Computed effects of mutations in a nanobody against a cytosolic protein from Psychroflexus

The target is a cytosolic protein from Psychroflexus, and the sequence used may be a single domain of it. The starting binder is a nanobody, and the residues of both chains are numbered sequentially.

Target sequence: MGLIDKIFGKKETEESQNPSLWKKLTSTDQINVIKDLSKDKKIIIFKHSTRCGISGMVWRQFQSKVKDREDVLYFYVDILAHRDVSDALMHEFQVIHQSPQLIILDNELVVSHASHSAINAIDF

Starting nanobody sequence: QVQLVESGGGLVQAGGSLRLSCAASGRTNSIHAMGWFRQAPGKEREIVGAIILLVDLAYYADSVRGRVTISRDYAQNTVYLQMNSLKPEDTAVYYCAAKLYSGGRLGFREEDFDYWGQGTQVTVSS

The predicted pose of the binder on its target:
């Protein structure tokens, strides 16, 4: 049980009032925060190209499979709008950029990553 | 240097609602998280909830779960605590607190916060 869970108890019925499941990554400053959160939660990062039909199809399929889980946080990055975030993710986590791409963090480490259609074969 | 000023406290009937505000000034762009704490007479100060500003992620204590919401404006200068379905046991002085980014692990204990407001009284009558 992580520090955040210890302070706030378990939130089995509610996470936060009216947020979407997916939080946007729009600034490189957010990456250190995500690393810190990965000490308590599993972090899912989806890198998405909004101009690519294949990326959009993979994204829609993935969204239909994810569940609202208390032990998981979901982030996505629009790599066309935020290339700096995409580049920083590659440098910080040592995963060569591909699109679409899924990166899974646990305790500051990449525990899994997949690209293209392989994304929808990942269990977490 | 960060200054925090709470407002919006007062007397309210049980079952009612109240919205507290915390206005931040000074070096506000360094604030990593903001928290709301409360202290009832004769009790230790306890967390109500906190928000991690960079990822817009809020957490709430079990005692207030489902009854409170933390939000902020776009300027990131003011954070709100909306409290609904108030009970007499919610009577306390409510404090706003701010945590600056230090590169360390995120913590929401009282000692993890760097700056504190002077508090605003909330009294819930039966």
């Amino acid at each position: 049980m992580g520090l955040i869970d210890k302070i706030f108890g378990k939130k089995e019925t509610e996470e936060s009032q009216n947020p979407s499941l997916w939080k946007k990554l729009t600034s490189t400053d957010q990456i250190n925060v995500i690393k810190d959160l990965s000490k308590d939660k599993k972090i899912i990062i989806f890198k998405h190209s909004t101009r690519c039909g294949i990326s959009g199809m993979v994204w829609r399929q993935f969204q239909s499979k994810v569940k609202d889980r208390e032990d998981v946080l979901y982030f996505y990055v629009d790599i066309l709008a935020h290339r700096d975030v995409s580049d920083a993710l590659m440098h910080e986590f040592q995963v060569i950029h591909q699109s679409p791409q899924l990166i899974i963090l646990d305790n500051e480490l990449v525990v899994s990553h997949a690209s293209h259609s392989a994304i929808n074969a990942i269990d977490f | 240097q960060v200054q925090l000023v709470e407002s919006g406290g007062g007397l309210v009937q049980a079952g009612g609602s109240l919205r507290l505000s915390c206005a931040a000034s000074g070096r506000t762009n360094s604030i990593h998280a903001m928290g709301w704490f409360r202290q009832a007479p004769g009790k230790e100060r306890e967390i109500v909830g906190a928000i991690i500003l960079l990822v817009d992620l809020a957490y709430y204590a079990d005692s207030v779960r489902g009854r409170v919401t933390i939000s902020r404006d776009y300027a990131q200068n003011t954070v709100y605590l909306q409290m609904n379905s108030l009970k007499p046991e919610d009577t306390a002085v409510y404090y706003c607190a701010a945590k600056l980014y230090s590169g360390g692990r995120l913590g929401f204990r009282e000692e993890d916060f760097d700056y504190w407001g002077q508090g605003t009284q909330v009294t819930v009558s039966s």

All structures and binding effects reported here were computed, not measured; they are plausible, but they remain predictions.

The first trial tested D56E. In the starting design, which served as the first baseline, D56 lies in CDR2 and its backbone hydrogen-bonded to K23, in a target loop. It was through D56E that the binder was modified, and its predicted affinity for the target held roughly steady, so the baseline was kept. The backbone of E56 made the same hydrogen bond to K23. Elsewhere, Y101 of the binder came to pack on target D36, while R105 lost its packing on K39. The mutation lengthened an acidic side chain without changing its charge, and the contact at this position came from the backbone, which probably explains the small effect.

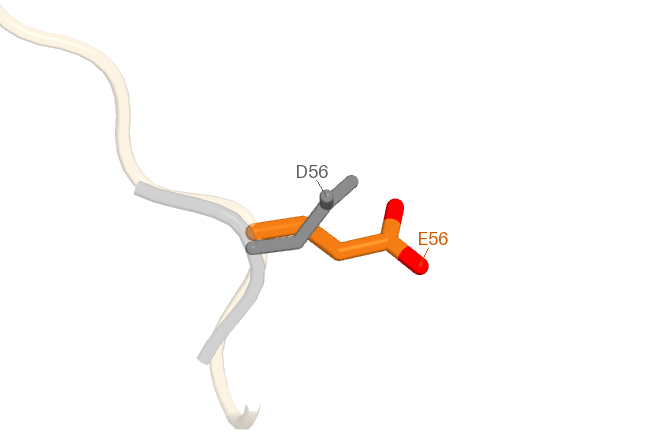
Close-up of D56E, with the old side chain in gray and the new one in orange; no target residue is close enough to be drawn. Only one of the repeated predictions is pictured each time, with dashes for its possible hydrogen bonds; the description keeps to bonds found in a majority of the models.

The second trial tested L54S, also in CDR2. The L54 side chain packed on D29 and V33 of a target helix, and its backbone hydrogen-bonded to Q30. The L54S form of the binder was predicted to grip the target less tightly, and the baseline stayed in place. S54 could not be placed with confidence, so its contacts are uncertain. A likely reason is that serine is too small and too polar to replace the leucine's packing against V33.

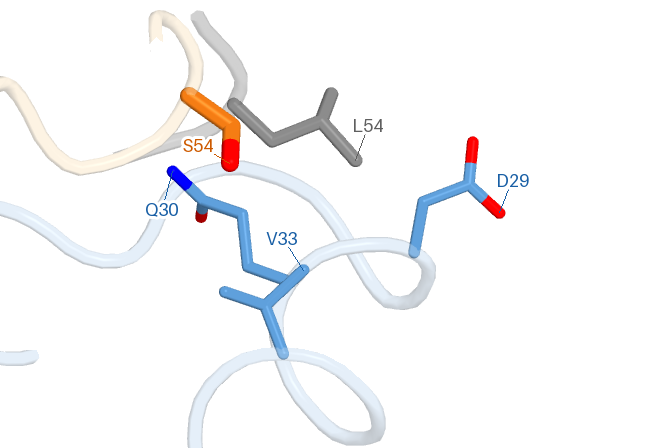
Close-up of L54S, with target residues D29, Q30 and V33 drawn.

The third trial combined the two mutations as L54S/D56E on the same baseline, where L54 packed on D29 and V33 and the backbones of L54 and D56 bonded to Q30 and K23. The model suggested that L54S/D56E hindered recognition of the target, and the pair was not carried forward. Neither new residue had a reliable modelled position. Because D56E alone had made little difference and L54S alone had been unfavorable, the loss of the leucine is the likelier cause.

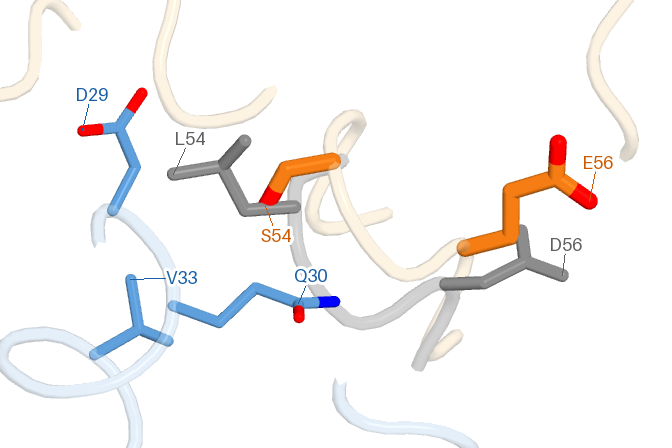
Close-up of L54S/D56E, laid onto the pose of the earlier design, with target residues D29, Q30 and V33 drawn.

The fourth trial moved to CDR3 with G103R/D112E. Neither G103 nor D112 made a steady contact with the target in the baseline. With G103R/D112E swapped in, the binder ended up a weaker one by prediction, and the baseline was again retained. Neither R103 nor E112 could be placed reliably, so the contacts do not explain the result, and the trial cannot say which mutation was responsible.

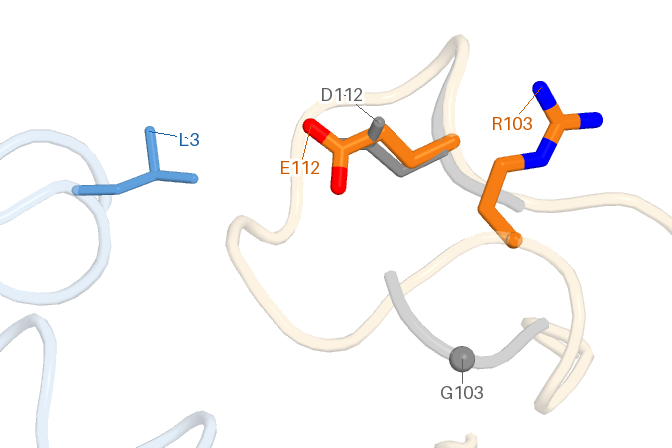
Close-up of G103R/D112E, laid onto the pose of the earlier design, with target residue L3 drawn.

The fifth trial tested L106I/G107T, also in CDR3. L106 packed on D36 and L37 of the target helix, whereas G107 made only a marginal contact with L3. It was through L106I/G107T that the binder was modified, and its predicted affinity for the target rose; this form became the new baseline. I106 kept the packing on D36 and L37, and T107 had no steady contact. The binder shifted on the target, the backbone of G104 gained a hydrogen bond to D36, and R105 gained packing on D40. Both new side chains branch close to the backbone, which may have favored a helpful loop shape, but the two contributions were not separated.

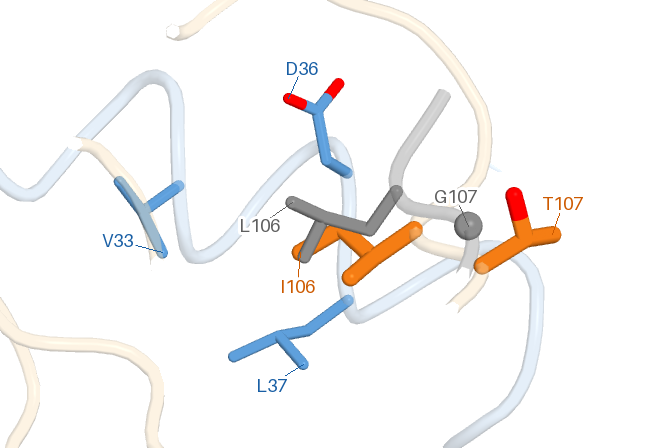
Close-up of L106I/G107T, with the old binder laid onto the new pose and target residues V33, D36 and L37 drawn.

The sixth trial tested D56N/L57M in CDR2. In the new baseline D56 only grazed K23, while L57 packed on L37 and on L73, a residue in a target strand. The D56N/L57M form of the binder was predicted to grip the target less tightly, so the baseline did not change. N56 had no steady contact, and M57 kept L73 but lost L37, in a different overall pose. The flexible methionine may have filled the space around L37 less well than leucine, although the change at position 56 could also have contributed.

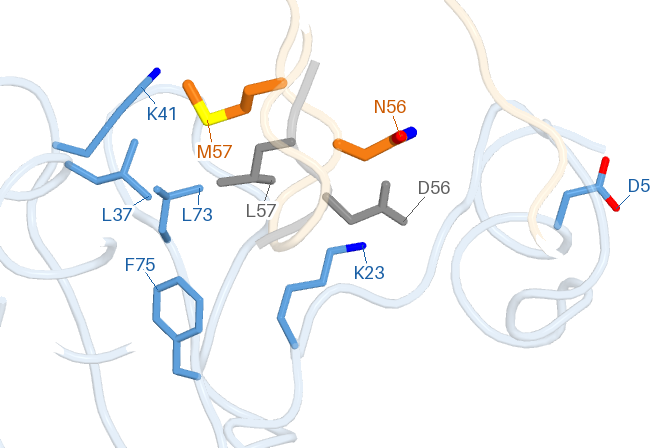
Close-up of D56N/L57M, with target residues D5, K23, L37, K41, L73 and F75 drawn.

The seventh trial tested Y101F in CDR3. Y101 hydrogen-bonded through its side chain to D36 of the target. The model suggested that Y101F strongly hindered recognition of the target, and the mutation was dropped. F101 could not be placed with confidence. Phenylalanine keeps the aromatic ring but lacks the hydroxyl group, so loss of the hydrogen bond to the acidic D36 is a plausible reason.

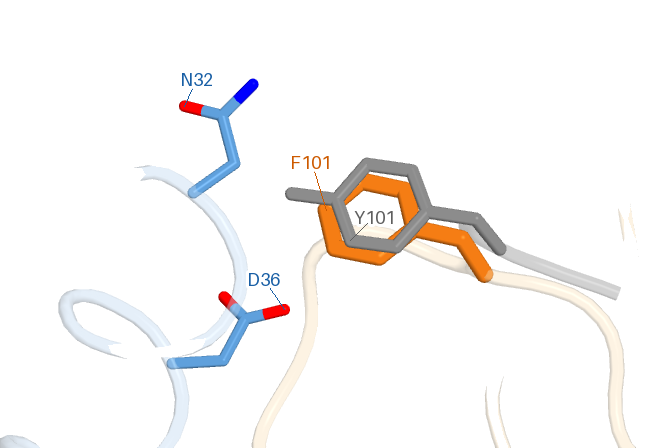
Close-up of Y101F, with target residues N32 and D36 drawn.

The eighth trial tested Y101N at the same position, again replacing a tyrosine that hydrogen-bonded to D36. With Y101N swapped in, the binder ended up a weaker one by prediction, and the baseline stood. N101 had no steady target contact. The pose shifted, and both the backbone hydrogen bond from G104 to D36 and the packing of I106 on D36 disappeared. Asparagine is polar but much shorter than tyrosine, so it probably could not take over the tyrosine's role.

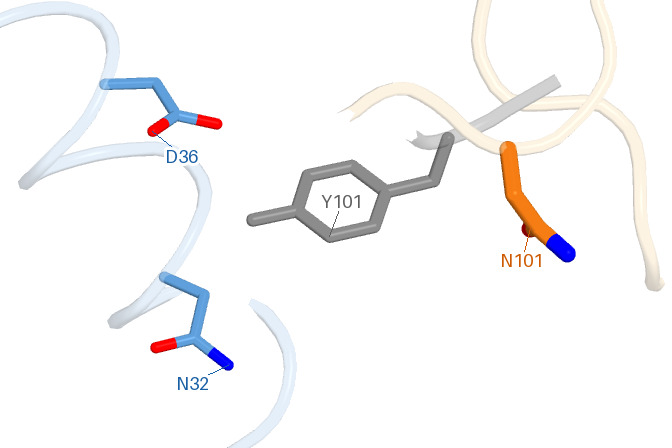
Close-up of Y101N, with target residues N32 and D36 drawn.

The ninth trial tested R105L in CDR3. R105 packed on K39 and D40, near one another on the target helix, and formed a salt bridge with D40. It was through R105L that the binder was modified, and its predicted affinity for the target held about steady, leaving the baseline unchanged. L105 still packed on K39 and D40 after a shift in pose, but the salt bridge was gone. The retained packing may have made up for the lost charge pairing.

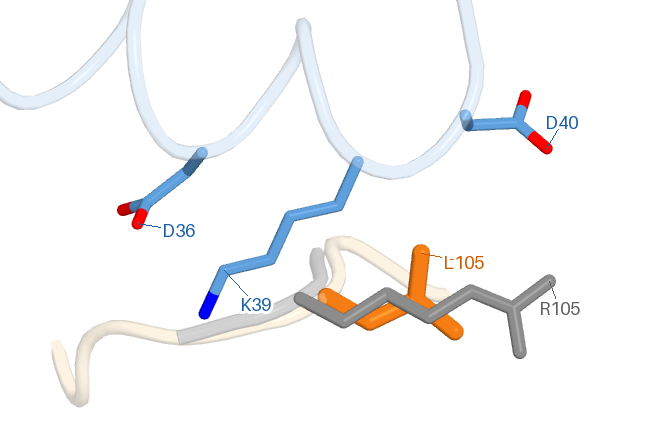
Close-up of R105L, with target residues D36, K39 and D40 drawn.

The tenth trial tested D56G in CDR2, where D56 made only slight contact with K23. The D56G form of the binder was predicted to grip the target less tightly, and it was set aside. G56 only grazed T13 of the target. The pose shifted, with L54 losing its packing on D29 and the backbone of G104 losing its hydrogen bond to D36. Glycine makes a backbone more flexible, so a less well-held CDR2 loop is a possible reason.

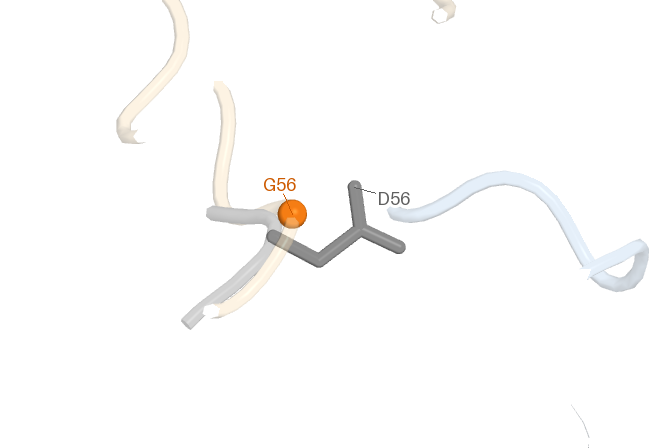
Close-up of D56G, with the old binder laid onto the new pose; no target residue is close enough to be drawn.

The eleventh trial tested R105F, replacing the arginine that packed on K39 and D40 and paired with D40. The model suggested that R105F hindered recognition of the target, and the baseline was kept. F105 packed on K39 alone, in a shifted pose. Phenylalanine, like leucine, cannot form the salt bridge, but unlike leucine it also lost the packing on D40; its bulky, rigid ring probably fitted this site less well.

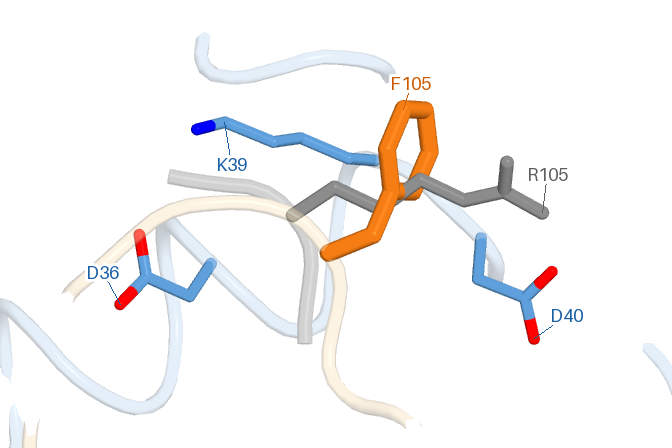
Close-up of R105F, with target residues D36, K39 and D40 drawn.

The twelfth trial tested G103R in CDR3, this time without D112E and on the baseline carrying I106 and T107. G103 had only brushed against D36. With G103R swapped in, the binder ended up a much stronger one by prediction, and it became the new baseline. R103 packed on N32 and D36, hydrogen-bonded to N32, and formed salt bridges with D36 and with E108 in a target loop. It also sat close to the like-charged K35, and Y101 lost its hydrogen bond to D36 as the pose shifted. The likely reason is that a long, positive side chain suited a site with two acidic residues, enough to outweigh these costs.

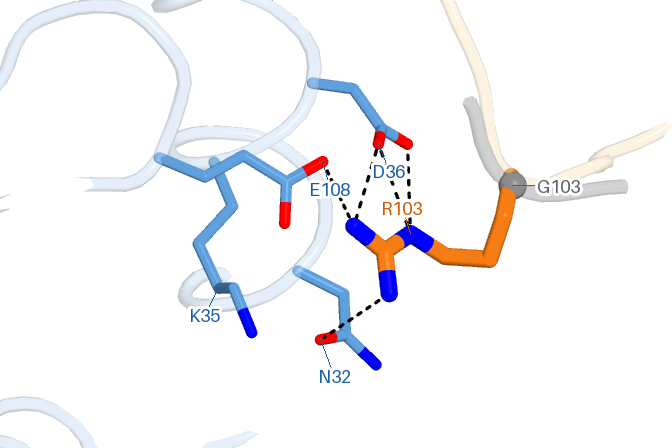
Close-up of G103R, with target residues N32, K35, D36 and E108 drawn.

The thirteenth trial returned to L54S/D56E, now on the baseline with R103. L54 packed on D29 and V33 with a backbone hydrogen bond to Q30, and the backbone of D56 bonded to K23. It was through L54S/D56E that the binder was modified, and its predicted affinity for the target fell, so the baseline was retained. Both backbone hydrogen bonds survived, but S54 did not pack on D29 or V33. Y101 regained its hydrogen bond to D36, while R103 lost the one to N32. The missing leucine packing is again the probable reason, though the pair was not separated on this baseline.

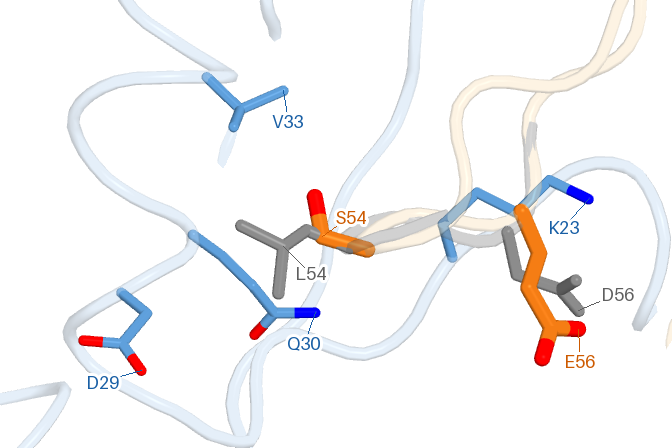
Close-up of L54S/D56E, with target residues K23, D29, Q30 and V33 drawn.

The fourteenth trial tested L57N in CDR2, where L57 packed on L37 and L73. The L57N form of the binder was predicted to grip the target far less tightly, and the baseline remained. N57 could not be placed with confidence. A polar asparagine is poorly suited to a site lined by two leucines, which is the likely reason for the large loss.

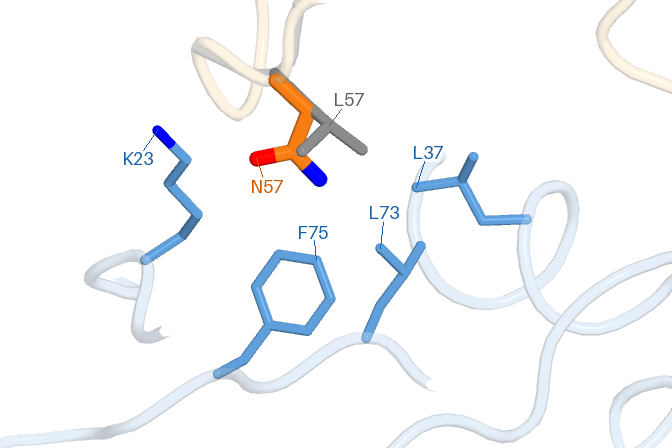
Close-up of L57N, laid onto the pose of the earlier design, with target residues K23, L37, L73 and F75 drawn.

The fifteenth trial tested A33I in CDR1. A33 made no steady contact with the target. The model suggested that A33I enhanced recognition of the target, and the mutation was carried into the new baseline. I33 made no steady contact either, so the listed contacts do not explain the gain. The larger hydrophobic side chain may have acted indirectly, by supporting the binder's own loops.

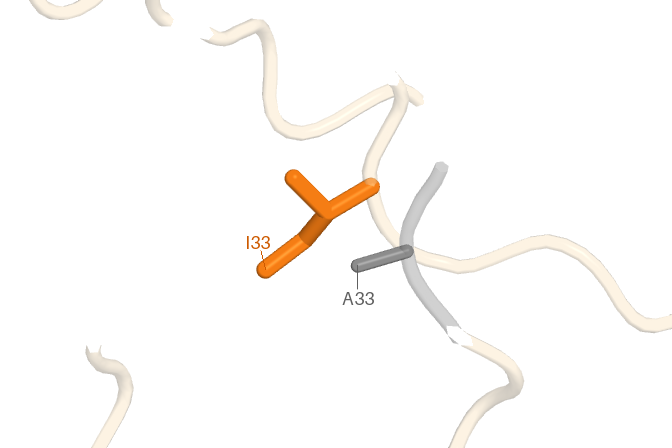
Close-up of A33I; no target residue is close enough to be drawn.

The sixteenth trial tested I106T in CDR3, where I106 packed on D36 and L37. With I106T swapped in, the binder ended up a far weaker one by prediction, and the baseline was left as it was. T106 hydrogen-bonded to D36 through both its backbone and its side chain, but its packing on D36 and L37 was gone. The pose shifted, L57 lost its contact with L37, and R103 lost its packing on and hydrogen bond to N32. Threonine has a branched shape like isoleucine's but is smaller and more polar, so the loss of hydrophobic packing probably outweighed the added hydrogen bonds.

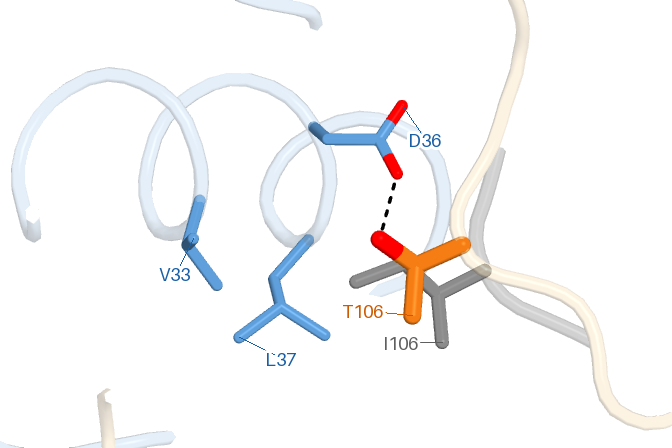
Close-up of I106T, with target residues V33, D36 and L37 drawn.

The seventeenth trial tested S102R/R103T in CDR3. S102 only grazed D36, whereas R103 packed on N32 and D36, hydrogen-bonded to N32 and formed salt bridges with D36 and E108, close to K35. It was through S102R/R103T that the binder was modified, and its predicted affinity for the target fell; the baseline did not change. R102 and T103 each made only marginal contact with D36, although Y101 regained its hydrogen bond to that residue. An arginine one position earlier evidently did not replace R103 in the model, and the loss of the R103 salt bridges is the likely reason, though the two mutations were not tested apart.

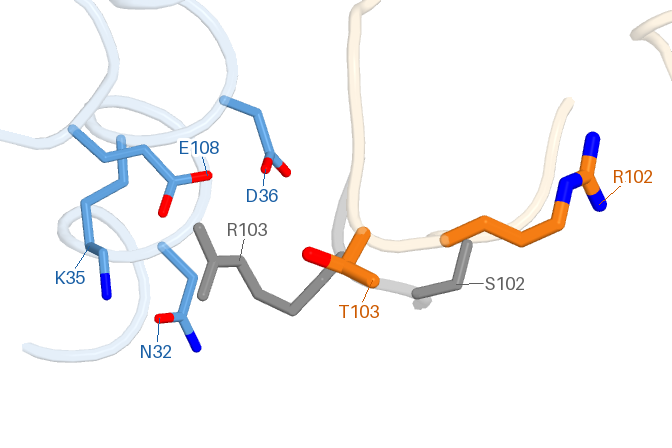
Close-up of S102R/R103T, with target residues N32, K35, D36 and E108 drawn.

The best design overall was the baseline established by A33I. It carried A33I, G103R, L106I and G107T relative to the starting nanobody, and it was predicted to bind far more strongly.

Final nanobody sequence: QVQLVESGGGLVQAGGSLRLSCAASGRTNSIHIMGWFRQAPGKEREIVGAIILLVDLAYYADSVRGRVTISRDYAQNTVYLQMNSLKPEDTAVYYCAAKLYSRGRITFREEDFDYWGQGTQVTVSS

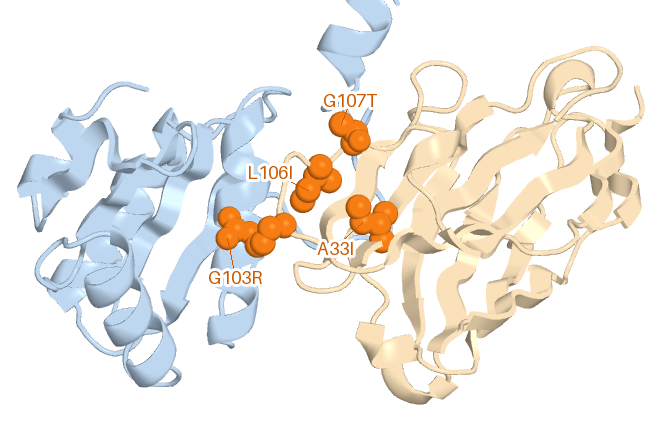
The whole final complex, with the target in pale blue, the binder in pale orange and the side chains that differ from the start shown as orange spheres.

Taken together, the predictions favor a binder that places hydrophobic side chains on the greasy parts of the target helix and strand, and positive charge beside the acidic residues. In CDR2, leucine was favored at position 54, against V33, and at position 57, between L37 and L73. Serine at 54 and asparagine at 57 are best avoided; methionine at 57 is doubtful, since it was tested only alongside D56N. Position 56 tolerated aspartate or glutamate, but glycine was unfavorable.

In CDR3, position 106 called for a hydrophobic side chain against L37, and threonine there was costly. Arginine at 103 was favored next to D36 and E108, but only once I106 and T107 were present; its earlier failure came together with D112E, so the cause of that difference is unresolved. Position 105 accepted arginine or leucine, but not phenylalanine. Tyrosine at 101 was preferred to phenylalanine and asparagine, although both were tested before R103 was introduced and took over much of the contact with D36. Isoleucine at 33 helped without touching the target, a reminder that predicted gains can also arise away from the interface.